Student: A phenylalanine on a strand, beside a helix rich in acidic and hydrophobic residues, marks this site on a heavy metal-binding domain-containing protein from Carnobacteriaceae.

The target is: MMLLTTTEHVVGYTIQKYCDVVFGEMMGFVEGLVDVAMDETELSDIREAAYLEMCMKASDLDANGIIGIRVHYQLLACGKVFVSCCGTAVKIEKA

The starting nanobody is: QVQLQESGGGLVQPGGSLRLSCAASGTDFGRSLMGWYRQAPGKERELVASIFREDYIDYAESVEGRFTISRDNVKNTLYLQMNSLKPEDTAMYYCRDRLAGSWGQGTQVTVSS

How do they meet?

Tutor: Every structure and outcome here is computed rather than measured. Numbering is sequential, not by antibody convention. In the binder's CDR2 loop, Phe52 and Tyr56 cover a hydrophobic patch around target Leu52, and Arg53 pairs with target Glu53. In CDR3, Arg98 pairs with target Asp45, and Leu99 makes a backbone hydrogen bond to that phenylalanine, target Phe29.

Student: Call the best design so far the incumbent. How does the Arg96Lys, Leu99Thr and Ala100Gly mutant compare with it?

Tutor: It is predicted to bind about as well, so the incumbent stays. Thr99 keeps the backbone bond and its contact with target Ile46, trading target Ala49 for Met26. Binder positions 96 and 100 make little contact before or after.

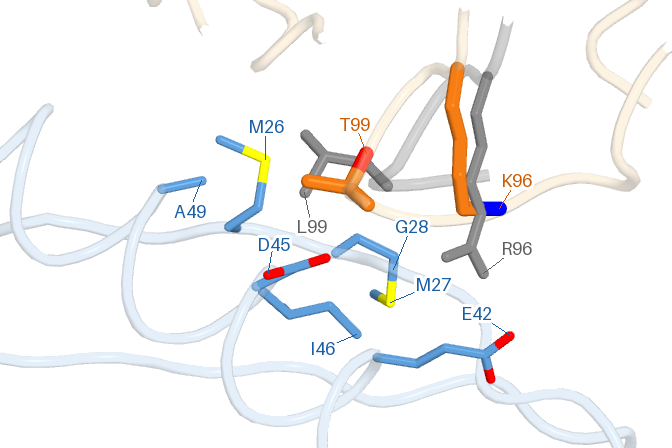
Leu99Thr and Arg96Lys near target Met26, Asp45 and Ile46, with old side chains gray, new ones orange and target residues blue. These views use one predicted model apiece and draw its polar contacts as dashes; the description keeps to bonds found in a majority of the models.

Student: Will Leu33Ile with Phe52Met let the binder engage more strongly?

Tutor: No, less strongly, by prediction. Phe52 rests on target Met26, Ala49 and Leu52, while Leu33 grazes target Asp45. The mutant cannot be placed reliably. Losing the ring may matter, but neither mutation is isolated.

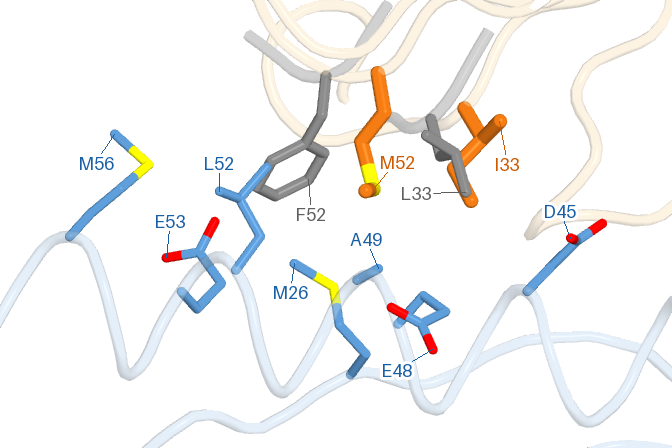
Phe52Met and Leu33Ile near target Met26, Asp45, Ala49 and Leu52.

Student: How would you rate Tyr56Met?

Tutor: Most likely harmful to predicted binding. Tyr56 lies against target Leu52 and Met56, and with methionine no dependable arrangement emerges. Perhaps a flexible chain supports this patch less well than a flat ring.

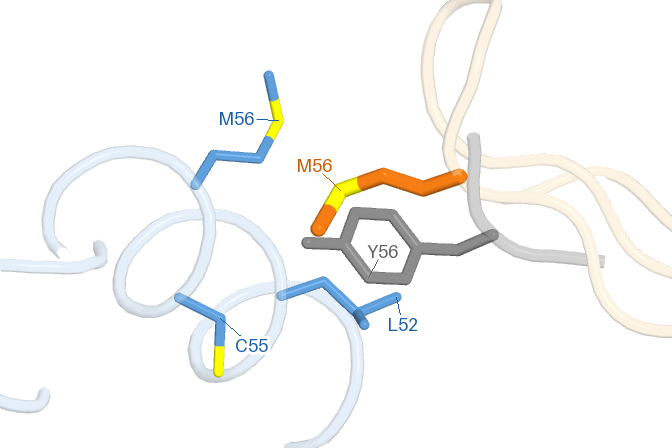
Tyr56Met beside target Leu52, Cys55 and Met56.

Student: Is binding gained or reduced with Arg53Leu and Arg98His?

Tutor: Greatly reduced, the prediction says. The arginines form salt bridges with target Glu53 and Asp45, respectively. The mutant's placement is uncertain, but removing two positive charges plausibly suits this acidic helix poorly.

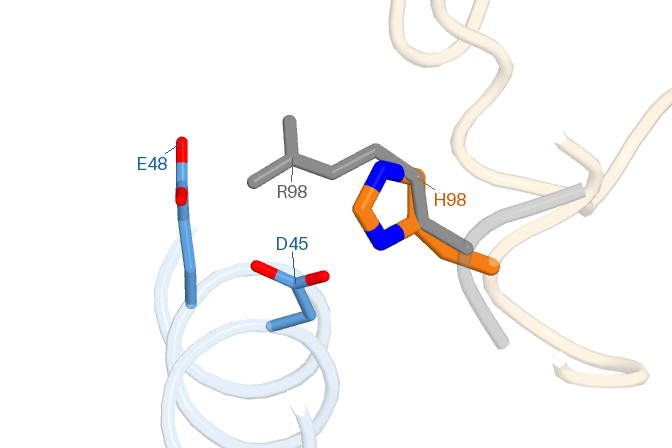
Arg98His near target Asp45 and Glu48, with the mutant laid onto the earlier design's pose.

Student: Assume Leu33Tyr and Gly101Thr are introduced. Is binding predicted to drop?

Tutor: No, it's predicted to rise, and both carry forward. Where leucine hardly reaches, Tyr33 hydrogen-bonds to target Glu48 and lies against Ala49 and Leu52 on the helix. Thr101 meets target Phe29, Val30 and Glu31, where glycine has no lasting contact. Binder Phe52 also gains target Met56, while Leu99 loses target Ala49. Either mutation could help by covering more surface.

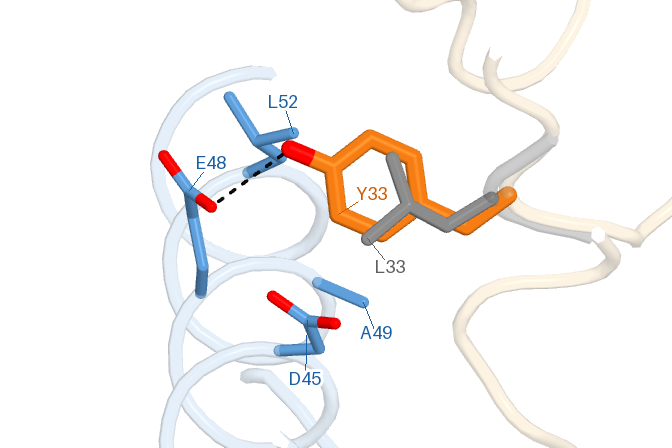
Leu33Tyr beside target Asp45, Glu48, Ala49 and Leu52.

Student: Does Arg96Lys alone improve the interface?

Tutor: Yes, predicted binding improves, and this mutant becomes the incumbent. By now Arg96 has a salt bridge with target Asp45, whereas Lys96 makes no stable contact, so the contacts don't explain the gain.

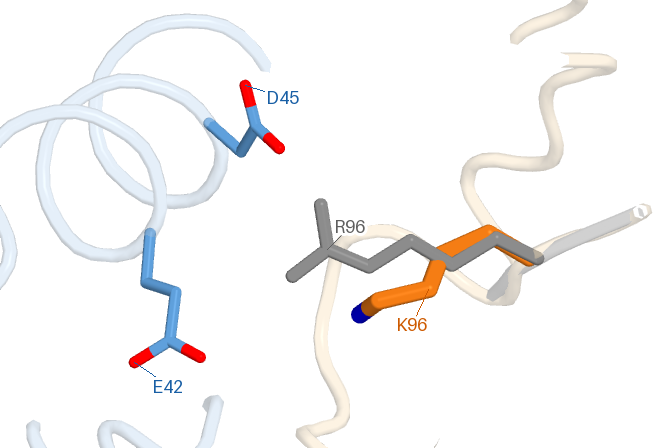
Arg96Lys near target Glu42 and Asp45.

Student: Describe how the Arg53Lys, Arg98His and Thr101Ala mutant binds.

Tutor: More weakly than the incumbent, as modelled. Lys53 preserves the bridge to target Glu53, but His98 loses arginine's bridges to target Asp45 and Glu48. Ala101 touches target Glu42 instead of Phe29, Val30 and Glu31. Those losses may outweigh a new bridge from binder Lys96 to target Asp45.

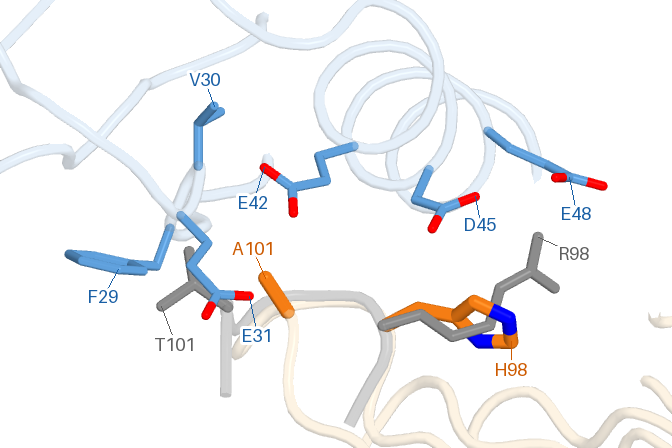
Thr101Ala and Arg98His near target Phe29, Glu42, Asp45 and Glu48.

Student: Will Tyr56Trp with Leu99Ala make the binder engage more strongly?

Tutor: No, far less strongly in the prediction, with no trustworthy placement. Tyr56 contacts target Leu52, and Leu99 sits against target Met26 and Ile46. Tryptophan might crowd the first spot, or alanine leave the second underfilled.

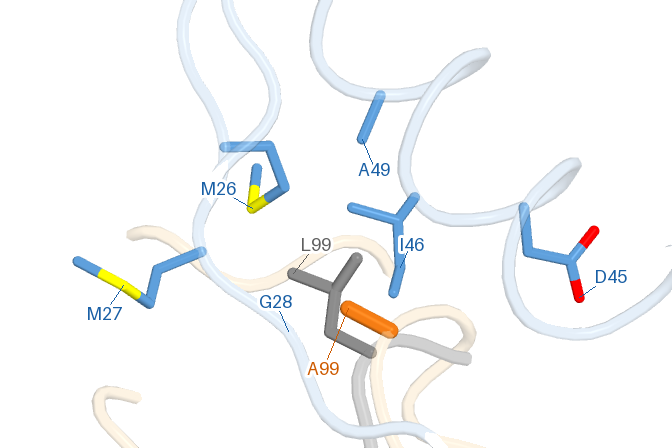
Leu99Ala near target Met26, Ile46 and Ala49.

Student: Rate Asp55Phe, Tyr56Met and Leu99Met together.

Tutor: Harmful to computed binding, most likely. Yet Phe55 reaches target Met56, where aspartate holds nothing, and the binder's new Met56 touches that residue as well as target Leu52. Met99 keeps leucine's contacts and adds target Gly28 and Ala49. These broader contacts leave the decline unexplained.

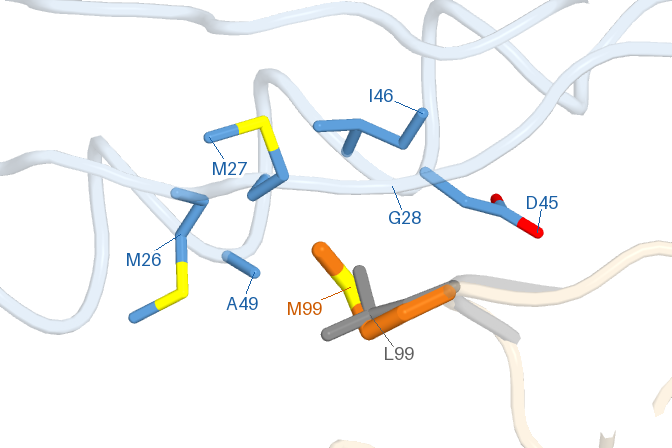
Leu99Met near target Met26, Gly28, Ile46 and Ala49.

Student: Is binding gained or reduced with Tyr33Trp?

Tutor: Reduced, as predicted. Tryptophan covers the same stretch of helix but lacks tyrosine's hydrogen bond to target Glu48. Binder Arg98 also loses its bridge to that glutamate, and Phe52 leaves target Ala49. Tyrosine's hydroxyl and smaller ring seem to fit better.

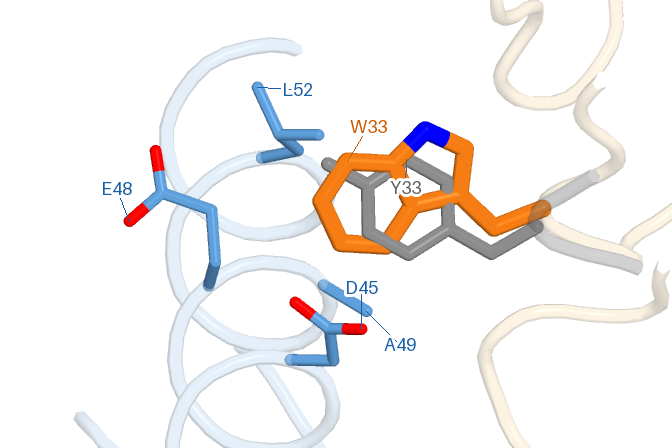
Tyr33Trp beside target Asp45, Glu48, Ala49 and Leu52.

Student: Suppose Asp55Thr and Leu99Arg go in. Is binding predicted to drop?

Tutor: Yes, it's predicted to drop sharply. Binder position 55 stays unengaged. Arg99 retains the backbone bond and target Met26 but loses target Ile46, suggesting that a charge is poorly accommodated in this hydrophobic spot.

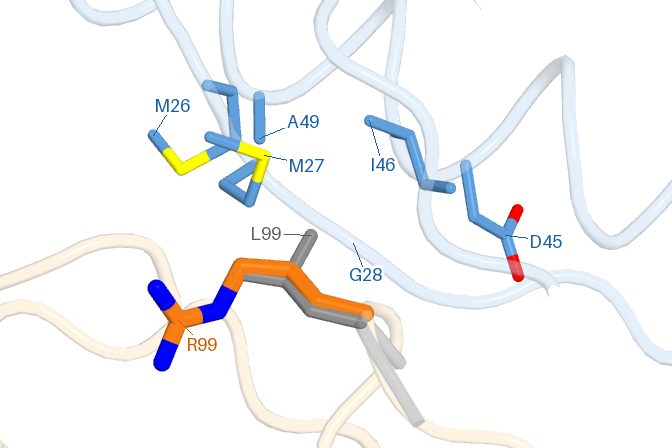
Leu99Arg near target Met26, Asp45 and Ile46.

Student: Do Phe52Val and Arg98His improve complementarity?

Tutor: No, modelled binding worsens greatly, and the mutant's position is unclear. Phe52 spans target Met26, Ala49, Leu52 and Met56, while Arg98 bridges target Asp45 and Glu48. Valine is much shorter and histidine mostly uncharged, so both packing and charge pairing may suffer.

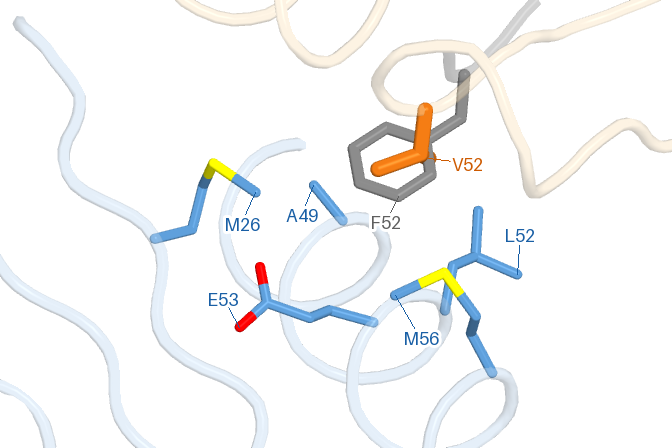
Phe52Val near target Met26, Ala49, Leu52 and Met56.

Student: How does the Arg53His, Leu99Asn and Thr101Asn mutant compare with the incumbent?

Tutor: It is expected to bind more weakly. His53 exchanges the bridge to target Glu53 for contact with target Met56. Asn99 keeps the backbone bond but loses leucine's packing. Asn101 gives up target Val30 and Glu31 and hydrogen-bonds to target Glu42. New salt bridges from binder Arg31 and Lys96 apparently fail to compensate.

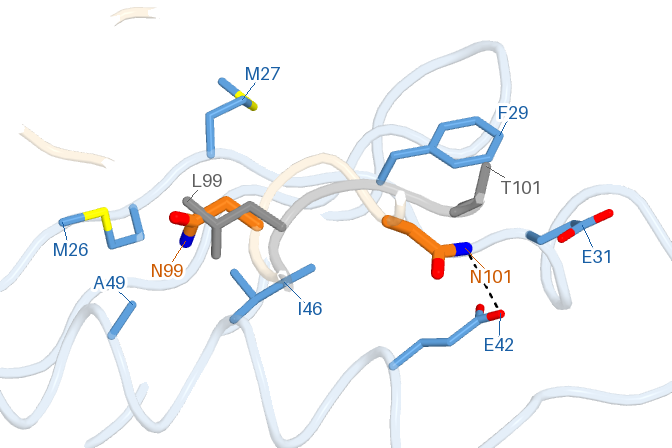
Leu99Asn and Thr101Asn near target Met26, Phe29, Glu42 and Ile46.

Student: Will Phe29Val, Asp55Phe and Ala100Arg let the binder engage more strongly?

Tutor: Yes, more strongly by prediction, and all three join the incumbent. Unlike aspartate, Phe55 settles onto target Leu52, Cys55 and Met56, this time with binder Tyr56 intact. Arg100 lies against target Phe29, which alanine only brushes. The binder's own position 29 makes no lasting contact either way. Extra packing is a plausible cause, though no single mutation can be credited.

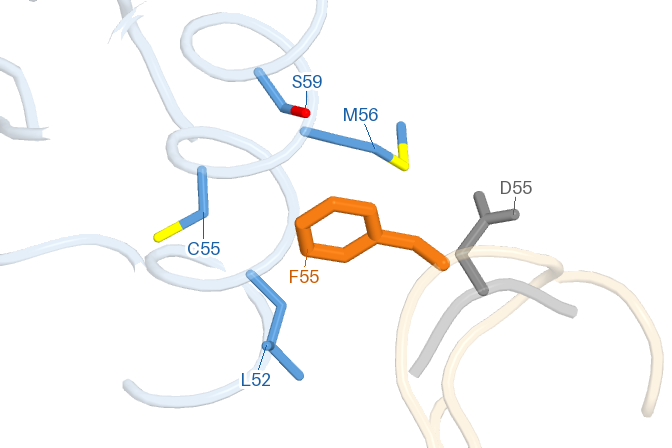
Asp55Phe beside target Leu52, Cys55, Met56 and Ser59.

Student: How do you rate Leu99Lys?

Tutor: Most likely very harmful to predicted binding. Leucine nestles against target Met26 and Ile46, and lysine yields no reliable complex. This lone mutation supports the inference that positive charge fits badly here.

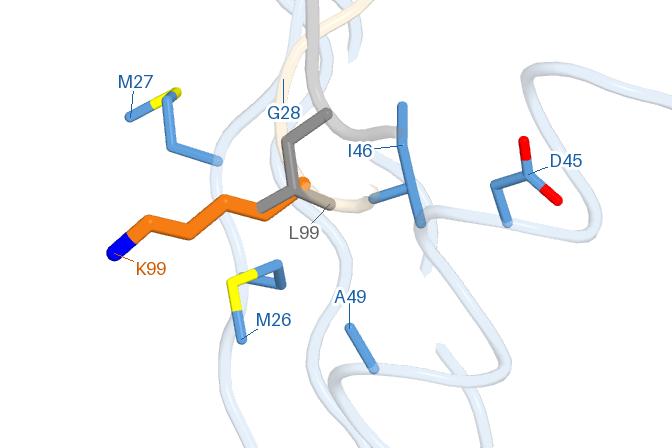
Leu99Lys near target Met26, Ile46 and Ala49.

Student: Is binding gained or reduced with Arg53Leu alone?

Tutor: Reduced, as computed. Leucine touches target Met56 but cannot keep arginine's bridge to target Glu53. Binder Phe52 also loses that glutamate, and Phe55 loses target Leu52. The charge pair appears more useful than the hydrophobic contact replacing it.

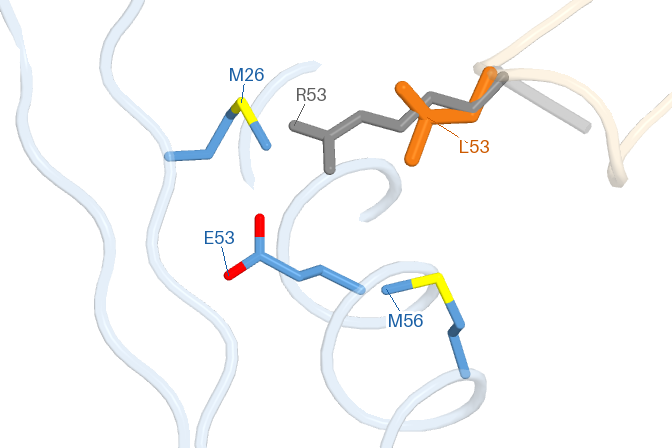
Arg53Leu near target Met26, Glu53 and Met56.

Student: Assume Phe52Trp, Phe55Gly and Thr101Glu are introduced. Is binding predicted to drop?

Tutor: Yes, it's predicted to drop steeply. The two phenylalanines cover the patch around target Leu52, and Thr101 touches target Phe29 and Val30. Without a credible placement for the mutant, crowding by tryptophan, lost packing with glycine and repulsion of glutamate by the acidic surface all remain possible.

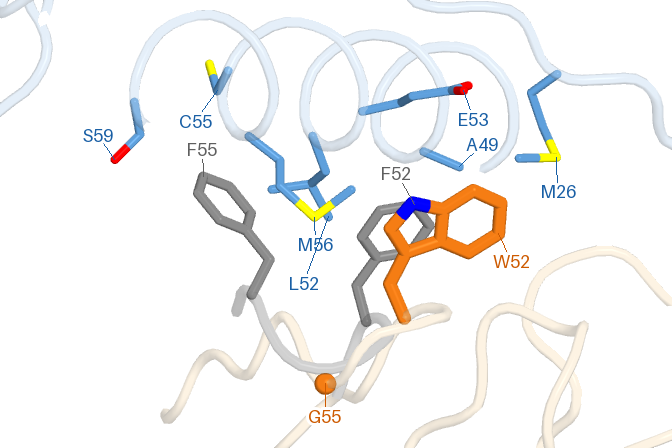
Phe52Trp and Phe55Gly near target Met26, Leu52, Cys55 and Met56.

Student: Which design comes out best overall?

Tutor: The one carrying Phe29Val, Leu33Tyr, Asp55Phe, Arg96Lys, Ala100Arg and Gly101Thr. It is predicted to bind far better than the start, with moderate confidence in its interface.

Its sequence is: QVQLQESGGGLVQPGGSLRLSCAASGTDVGRSYMGWYRQAPGKERELVASIFREFYIDYAESVEGRFTISRDNVKNTLYLQMNSLKPEDTAMYYCKDRLRTSWGQGTQVTVSS

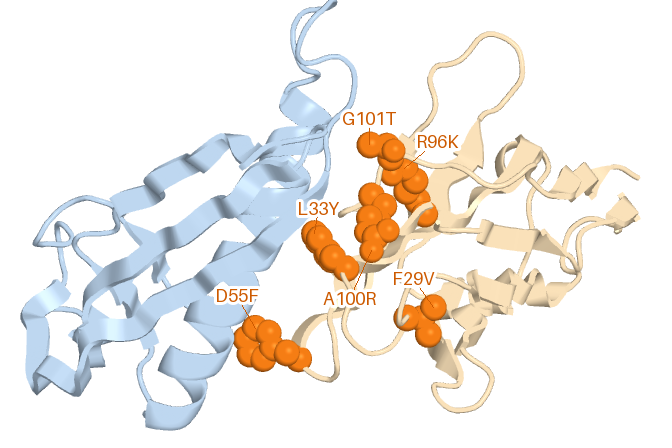
The whole final complex, with the target pale blue, the binder pale orange and side chains that differ from the start as orange spheres.

Student: What does this target want from a binder?

Tutor: The predictions favor aromatic rings over the helix's hydrophobic patch, here binder Phe52, Phe55 and Tyr56, with Tyr33 adding a hydrogen bond to target Glu48. They favor positive partners for the acids: Arg53 for target Glu53, and Arg98 for target Asp45 and Glu48. Along the strand, they favor Leu99 against target Met26 and Ile46, its backbone bonded to target Phe29, with Arg100 and Thr101 covering that same phenylalanine. Several of these preferences rest on grouped mutations.

They disfavor positive charge at binder position 99, uncharged replacements for Arg53 or Arg98, tryptophan at 33, and giving up the rings at 52 or 56.